# Editing a minibinder against a bacterial sugar transferase

The target was undecaprenyl-phosphate 4-deoxy-4-formamido-L-arabinose transferase, a bacterial enzyme that attaches a modified sugar to a lipid carrier. The site combined a stretch of strands and loops, rich in acidic residues, with a neighboring hydrophobic helix face.

Target sequence: MNKRISVVIPTYNEERYVERCLQSLVNQSVPRAEFELIVVDGGSTDRTVEIAHGYADIVMQQKSKGVGGARNDGVDAASAELIATTDADIILPGDWLARICANLAREGVVVAYGPIEPIEDKFKYLFLIGMFNKLMHVFAILRVFYFTIGSNTAFRRRAFLQVGGYSDMPAGDDYGIALKLKRKGRIIYDPYLQVWFSMRRMEKFGILRALYVWILNVAAAKRGKRPKVNYMQQTYK

Starting minibinder, 72 residues: MTPEERAEVLAAARAWLRARRAERREYRERYGVVVDDVDDLDDDDVLADFDPDDPDMVFPLLVIHLRLRARR

The two are predicted to dock like this:
């Protein structure tokens, strides 16, 4: 009994956002019966788990550490060969799964990822994220680096397990997975495979500081070093 | 910057924002992205916190970008 694709959604105290995320997932152009939703909860004390049970095929408790650990736990539970990861505060466009499936069906492709779009209509965010997406696209074309953001990355399960999955490290480790997986096949950046991302966490630390910290974490992960700052980890266990 | 340069930058920013928000609205309608309250803001409200003289690193980069667009 094989689903076409499994979606892994880490959660931790996201009662305000998780239903919107899950609603966007059940309204995909891919028929609901063809995909599996797996919520991996980090010990929420609010209504997150209650809400998730109304939508997900599996609601499980996170066993491994960090957001990378939650993604690993979800992949271990997954029944499909194709895996997509996102986050509880993301809105998925209706063609998100269809694009992932099409990209991963291409010969030799083991990873697909794409840009992010801010949910908020704030001038600074629209400009800043637009610049970042252009950087992602240029780096992918030049094959110098793959910004495989955990909120918008899909991969083949077998290849992911063969390289040992995400380490227990924070957000920078999402980019370390691309370095491991490029030995297994092609990595595709699809500029039309986008997700709508909340800027709420970045407002706490300022956008420039958040980008600086993220760049440092990416550089550390590329060199196999432990990231110096756990910015994104602060909103998950 | 001069008052003339500031006015030119602000006009370019408004044009950019209007086009970007229209594109985002079209995308949301086409692909089923449901976001509360976004369409309630007018362009002036969204632009209100942009100051082209602000030394914040993002604003200088944005001013440079807007000036390049204005020269086309």

The binder's first helix lay across the target's Glu117 to Asp121 segment and Trp196, while several parts of the binder gathered around target Phe123 and Phe127. Every structure and outcome here came from computation rather than measurement. Each candidate was built from, and compared with, the best design so far, called the reference.

## 1. L17N+R20K+R24V

Compared with the reference, the binder carrying L17N+R20K+R24V showed a large loss of predicted affinity. All three positions sat in helix 1, where Leu17 had touched target Phe123 and Arg20 had paired with target Glu117.

Binder Arg24 had done much more. It formed salt bridges with the target's Glu117 and Asp121, hydrogen-bonded to its backbone at Pro118, Ile119 and Glu120, and rested against its Leu126 and Trp196. Valine could supply none of those polar links, a plausible reason the candidate could not be placed reliably, though the other edits may have contributed.

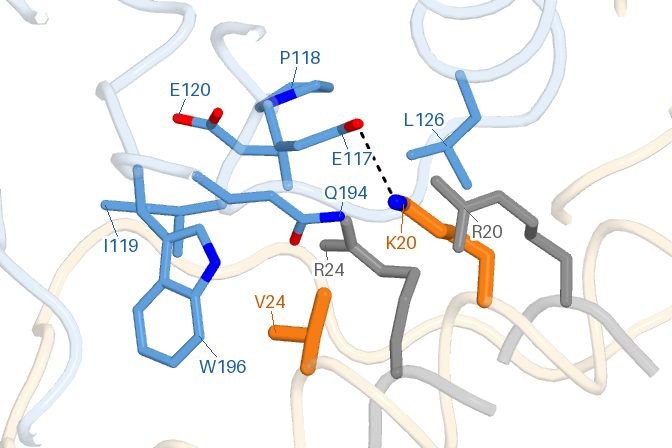
R24V and R20K beside target Glu117, Pro118, Ile119 and Glu120, with old side chains in gray, new ones in orange and target residues in blue. Dashes in these pictures mark polar contacts in a single prediction; the text counts only contacts that most of the models share.

## 2. Y27F+Y31R+L62F

Spanning helices 1 and 3, Y27F+Y31R+L62F was predicted to leave binding about as it was. Binder Phe27 kept the tyrosine's contacts with target Pro93, Gln194 and Trp196. Binder Arg31 gained a salt bridge to target Asp95 but approached the positive target Arg99. Binder Phe62 lost the leucine's hold on target Phe123 and Phe127. The edits were not kept.

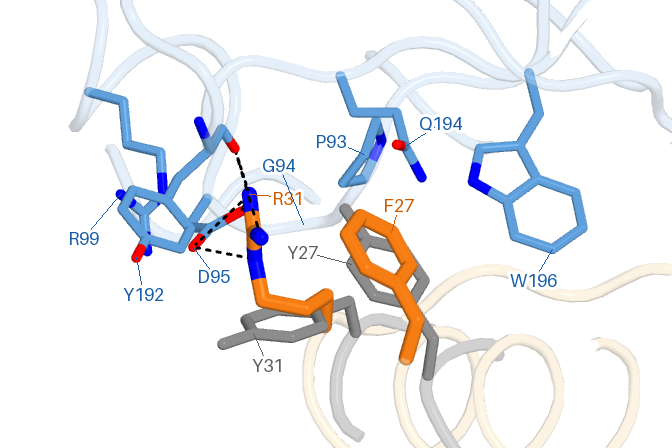
Y31R and Y27F near target Pro93, Asp95, Arg99 and Trp196.

## 3. R21M+Y27I+F50D

Per the model, R21M+Y27I+F50D probably impaired recognition of the target severely. Binder Met21 still touched target Asp121 but had no charge to pair with it. Binder Ile27 traded target Pro93 and Gln194 for Ile91 and Ile119, and binder Asp50, in a loop, hydrogen-bonded to the target backbone at Phe123 and Lys124. The whole binder shifted, and its Arg20 and Arg24 both lost polar contacts, which may explain the damage.

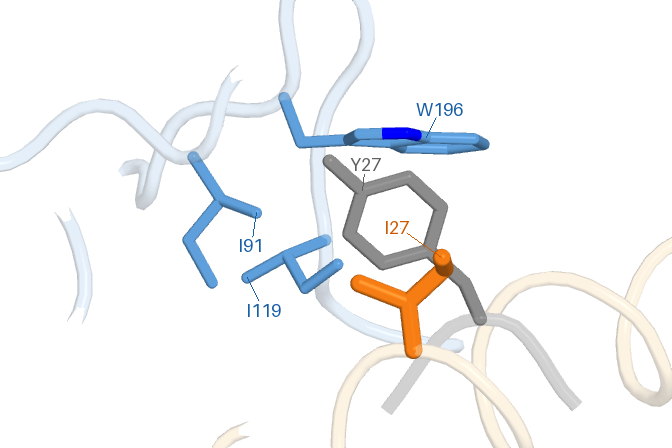
Y27I with target Ile91, Ile119 and Trp196, the old binder overlaid on the new pose.

## 4. R24A+V38A+L41F

Against the reference, the binder with R24A+V38A+L41F showed a steep drop in computed affinity. No trustworthy bound arrangement emerged. In the loop after helix 1, Val38 had leaned on target Asp121 and Leu41 had only grazed it. Trimming binder Arg24 to a methyl side chain removed far more chemistry, making it the likeliest cause.

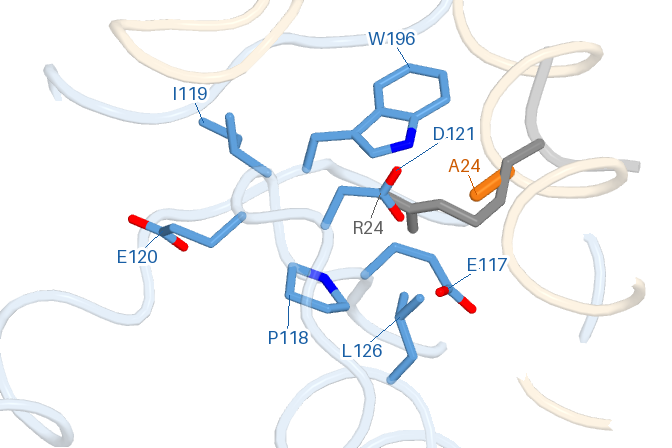
R24A facing target Glu117 through Asp121, Leu126 and Trp196.

## 5. R24F+Y31H+V38E

Set in helix 1 and the following loop, R24F+Y31H+V38E was expected to weaken binding greatly. The binder's position again became uncertain. Phenylalanine offered bulk at position 24, but neither a charge nor side-chain hydrogen-bond donors. Binder Glu38 may also have been repelled by target Asp121, which the valine had touched.

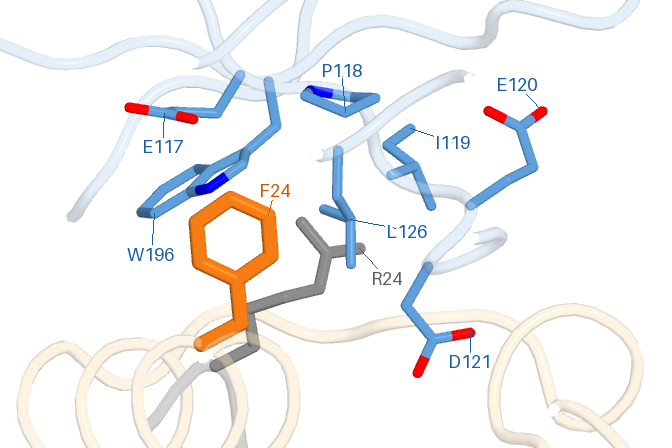
R24F among target Glu117, Asp121, Leu126 and Trp196.

## 6. Y31R

According to the model, Y31R alone probably left recognition intact. At the end of helix 1, Arg31 kept the backbone-to-backbone hydrogen bond with target Gly94, paired with target Asp95 and bonded to the backbone of target Tyr192. Repulsion from nearby target Arg99 may have offset those gains, and the edit was set aside.

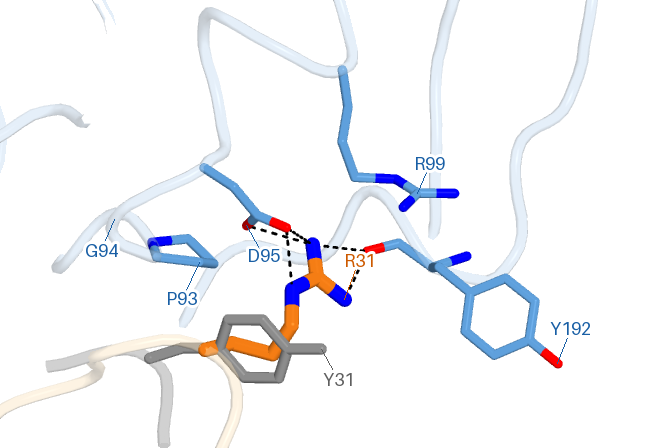
Y31R with target Gly94, Asp95, Arg99 and Tyr192.

## 7. Y31H

Relative to the reference, the Y31H binder showed essentially no change in predicted affinity. Its histidine hydrogen-bonded to target Asp95, and the backbone link to target Gly94 persisted. With tyrosine, arginine and histidine faring alike, side-chain identity seemed to matter little here. The starting design remained the reference.

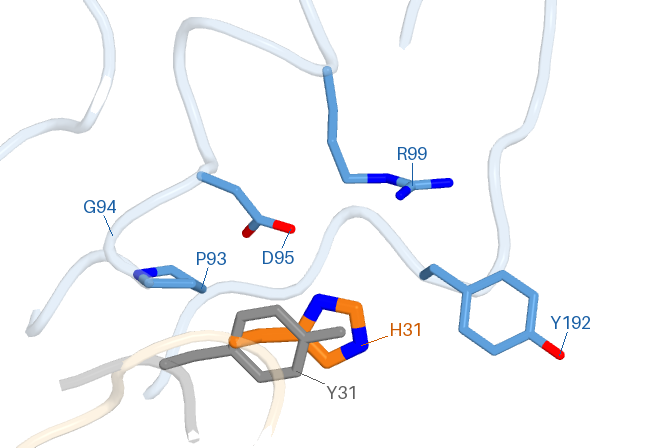
Y31H next to target Pro93, Gly94 and Asp95.

## 8. R24L+L41R+L62M

Spread over two helices and a loop, R24L+L41R+L62M sharply weakened modelled binding. Binder Leu24 still lay against target Leu126 and Trp196, but the arginine's salt bridges and hydrogen bonds were gone, suggesting that hydrophobic contact alone was not enough. Binder Arg41 and Met62 made no lasting contact and may have shared the blame. New salt bridges from binder Asp54 and Asp56 to target Lys124 did not compensate.

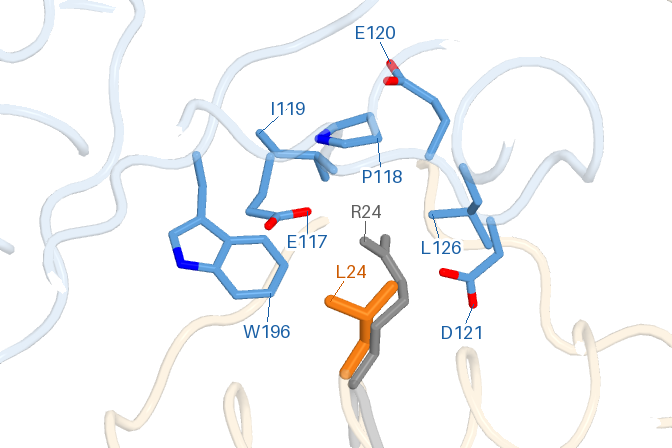
R24L against target Leu126, Trp196 and the Glu117 to Asp121 segment.

## 9. W16V+V33W+L47W

By the model's estimate, W16V+V33W+L47W probably impaired recognition. In helix 1, Trp16 had covered target Phe123, Leu126 and Phe127, whereas the small valine merely brushed Phe123. In helix 2, Trp47 lost the leucine's contact with that same target ring. Binder Trp33, just past helix 1, gave up target Pro93, and the neighboring backbone bond to target Gly94 disappeared. Thinner hydrophobic coverage and a crowded loop were both plausible causes.

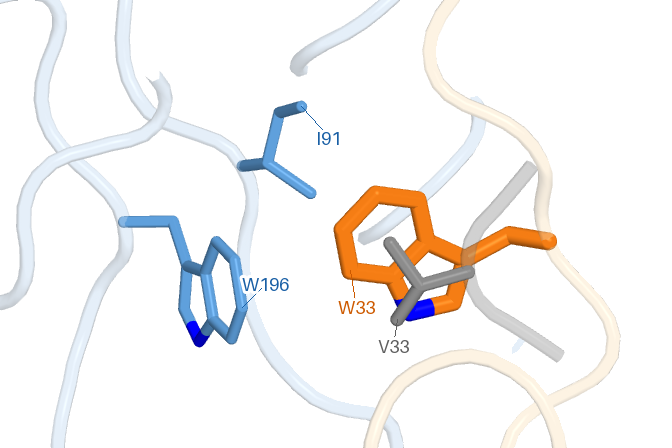
V33W with target Ile91 and Trp196, the old binder superimposed on the new pose.

## 10. Y27W+V33T+L47F

Next to the reference, the binder carrying Y27W+V33T+L47F showed about the same computed affinity. Its Trp27 held on to target Gln194 and Trp196 while exchanging Pro93 for Glu117. Its Thr33, shaped like valine but polar, hydrogen-bonded to target Trp196, and its Phe47 fell out of regular contact. Gains and losses apparently balanced, and nothing was carried forward.

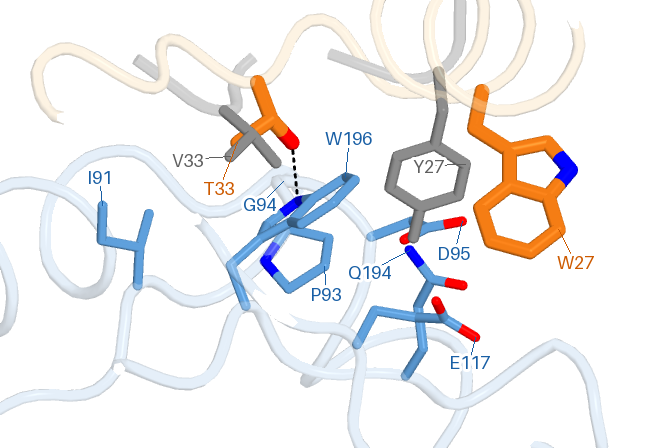
Y27W and V33T around target Pro93, Glu117, Gln194 and Trp196.

## 11. V33L

A single loop edit, V33L, was predicted to weaken binding. Binder Val33 had nestled among target Ile91, Pro93 and Trp196, and leucine lost Ile91. That contact had also vanished in candidates 2, 6, 7 and 10 without evident cost, so its loss was an incomplete explanation. The spot may have suited compact, beta-branched side chains such as valine and threonine better than leucine or tryptophan.

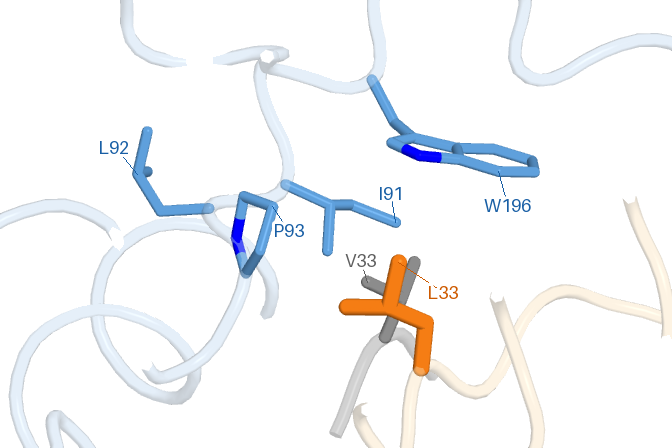
V33L beside target Ile91, Leu92, Pro93 and Trp196.

## 12. R21Y+R24L+V34I

Per the model, R21Y+R24L+V34I probably damaged recognition badly. The candidate had no dependable placement on the target. Binder Val34 had been marginal to the interface, but binder Arg21 and Arg24 had both paired with target Asp121. Stripping these positive charges from opposite an acidic segment was the more likely problem.

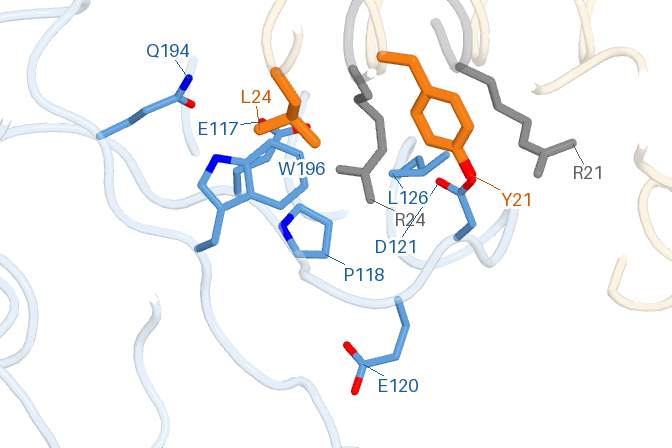
R24L and R21Y near target Glu117, Asp121 and Trp196, the candidate overlaid on the earlier design's pose.

## 13. P60I

In comparison to the reference, the binder carrying P60I showed a gain in predicted affinity. Pro60, in helix 3, had made no consistent contact, while isoleucine reached target Phe123, Lys124, Phe127 and Leu128. Its branched hydrocarbon probably suited this largely greasy helix face, and removing a proline may also have steadied the binder's helix.

Elsewhere, binder Asp54 paired with target Lys124, and binder Arg28 took over from Arg21 in a salt bridge to target Asp121. This candidate became the reference.

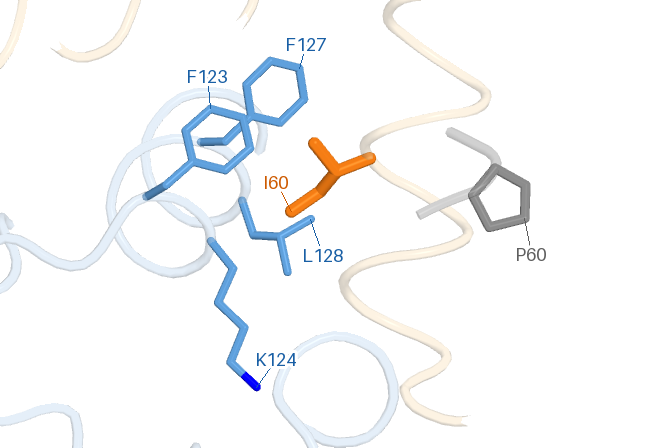
P60I with target Phe123, Lys124, Phe127 and Leu128, the old binder overlaid on the new pose.

## 14. Y27F

The helix 1 edit Y27F left expected binding about where it was. Phenylalanine met target Pro93, Gln194 and Trp196 just as tyrosine had, implying that the hydroxyl was dispensable. The reference kept Tyr27.

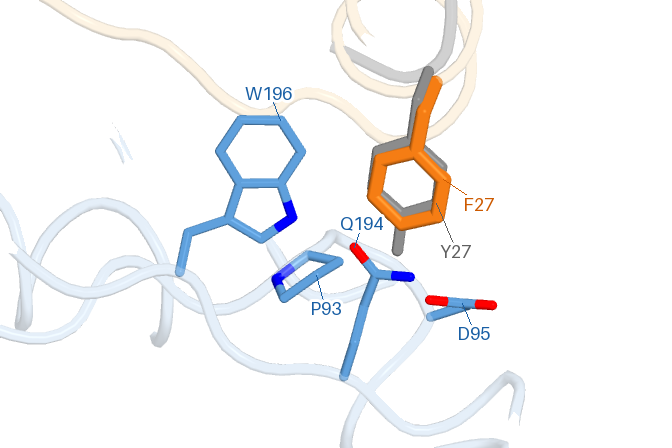
Y27F alongside target Pro93, Gln194 and Trp196.

## 15. Y31H+D39E+V46E

According to the model, Y31H+D39E+V46E probably enhanced recognition. In helix 2, Val46 had touched only target Phe123. Glutamate kept that contact, hydrogen-bonded to the same residue's backbone and reached target Lys122. Binder Asp56 also gained a salt bridge to target Lys124.

Binder His31 retained the backbone bond to target Gly94, while binder Glu39, in a loop, stayed off the interface. An acidic residue at position 46, near the target's lysines, offered a tempting explanation, but that edit was never tested alone. All three edits joined P60I in the reference.

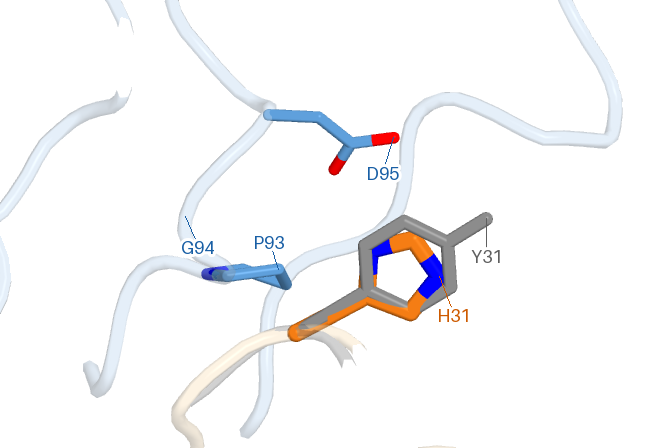
Y31H with target Pro93, Gly94 and Asp95.

## 16. R24K+E46R+D54L

Compared with the reference, the binder bearing R24K+E46R+D54L showed a large loss of modelled affinity. It could not be positioned with confidence. Its Lys24 preserved the charge but lacked arginine's flat guanidinium group, which can donate hydrogen bonds in several directions. Its Arg46 reversed a charge that had sat beside target Lys122, and its Leu54 could not pair with target Lys124. Any of these could have hurt, and none was kept.

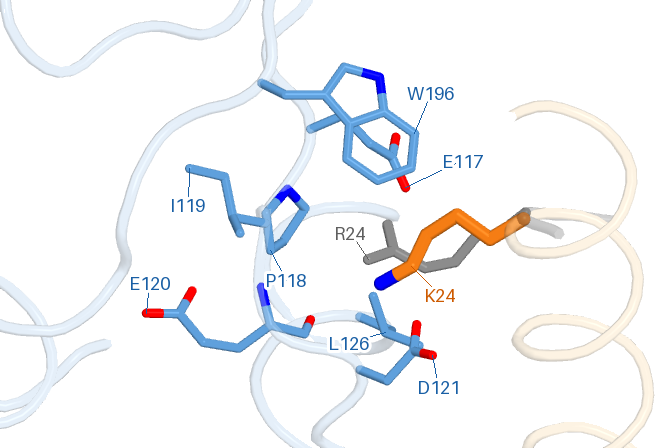
R24K facing target Glu117 through Asp121, the candidate superimposed on the earlier design's pose.

## The final design and what the target wanted

The best design carried Y31H+D39E+V46E+P60I. It was predicted to bind far better than the start, with a confidently modelled interface.

Final sequence: MTPEERAEVLAAARAWLRARRAERREYRERHGVVVDDVEDLDDDDELADFDPDDPDMVFILLVIHLRLRARR

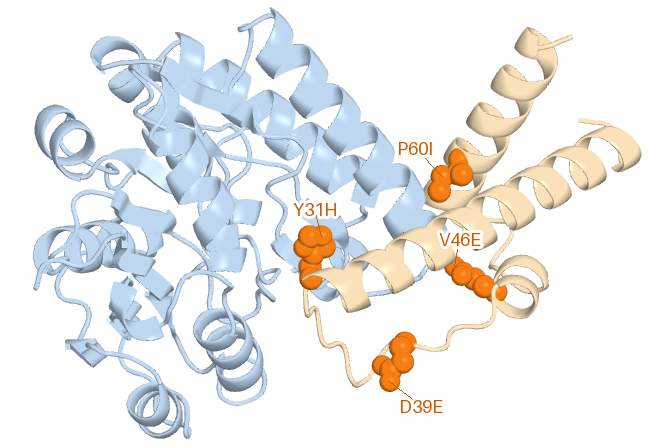
The final complex, with the target in pale blue, the binder in pale orange and side chains that differ from the start as orange spheres.

The predictions favored arginine at binder position 24, engaging both the acidic side chains and the backbone of the target's Glu117 to Asp121 segment, supported by binder Arg20, Arg21 and Arg28. Every candidate that replaced Arg24 fared far worse, although each carried other edits too.

Over target Phe123 and Phe127, they favored hydrophobic coverage, including binder Trp16 and, most clearly, Ile60. Acidic binder residues at 46, 54 and 56 bordered that patch near target Lys122 and Lys124. Around target Trp196, they favored an aromatic ring at binder position 27 and a compact side chain at 33, while position 31 tolerated variety.

The changes to avoid, on these predictions, were replacing the binder's Arg24, enlarging its Val33 and, less certainly, shrinking its Trp16 or removing the acidic residues that faced the target's lysines.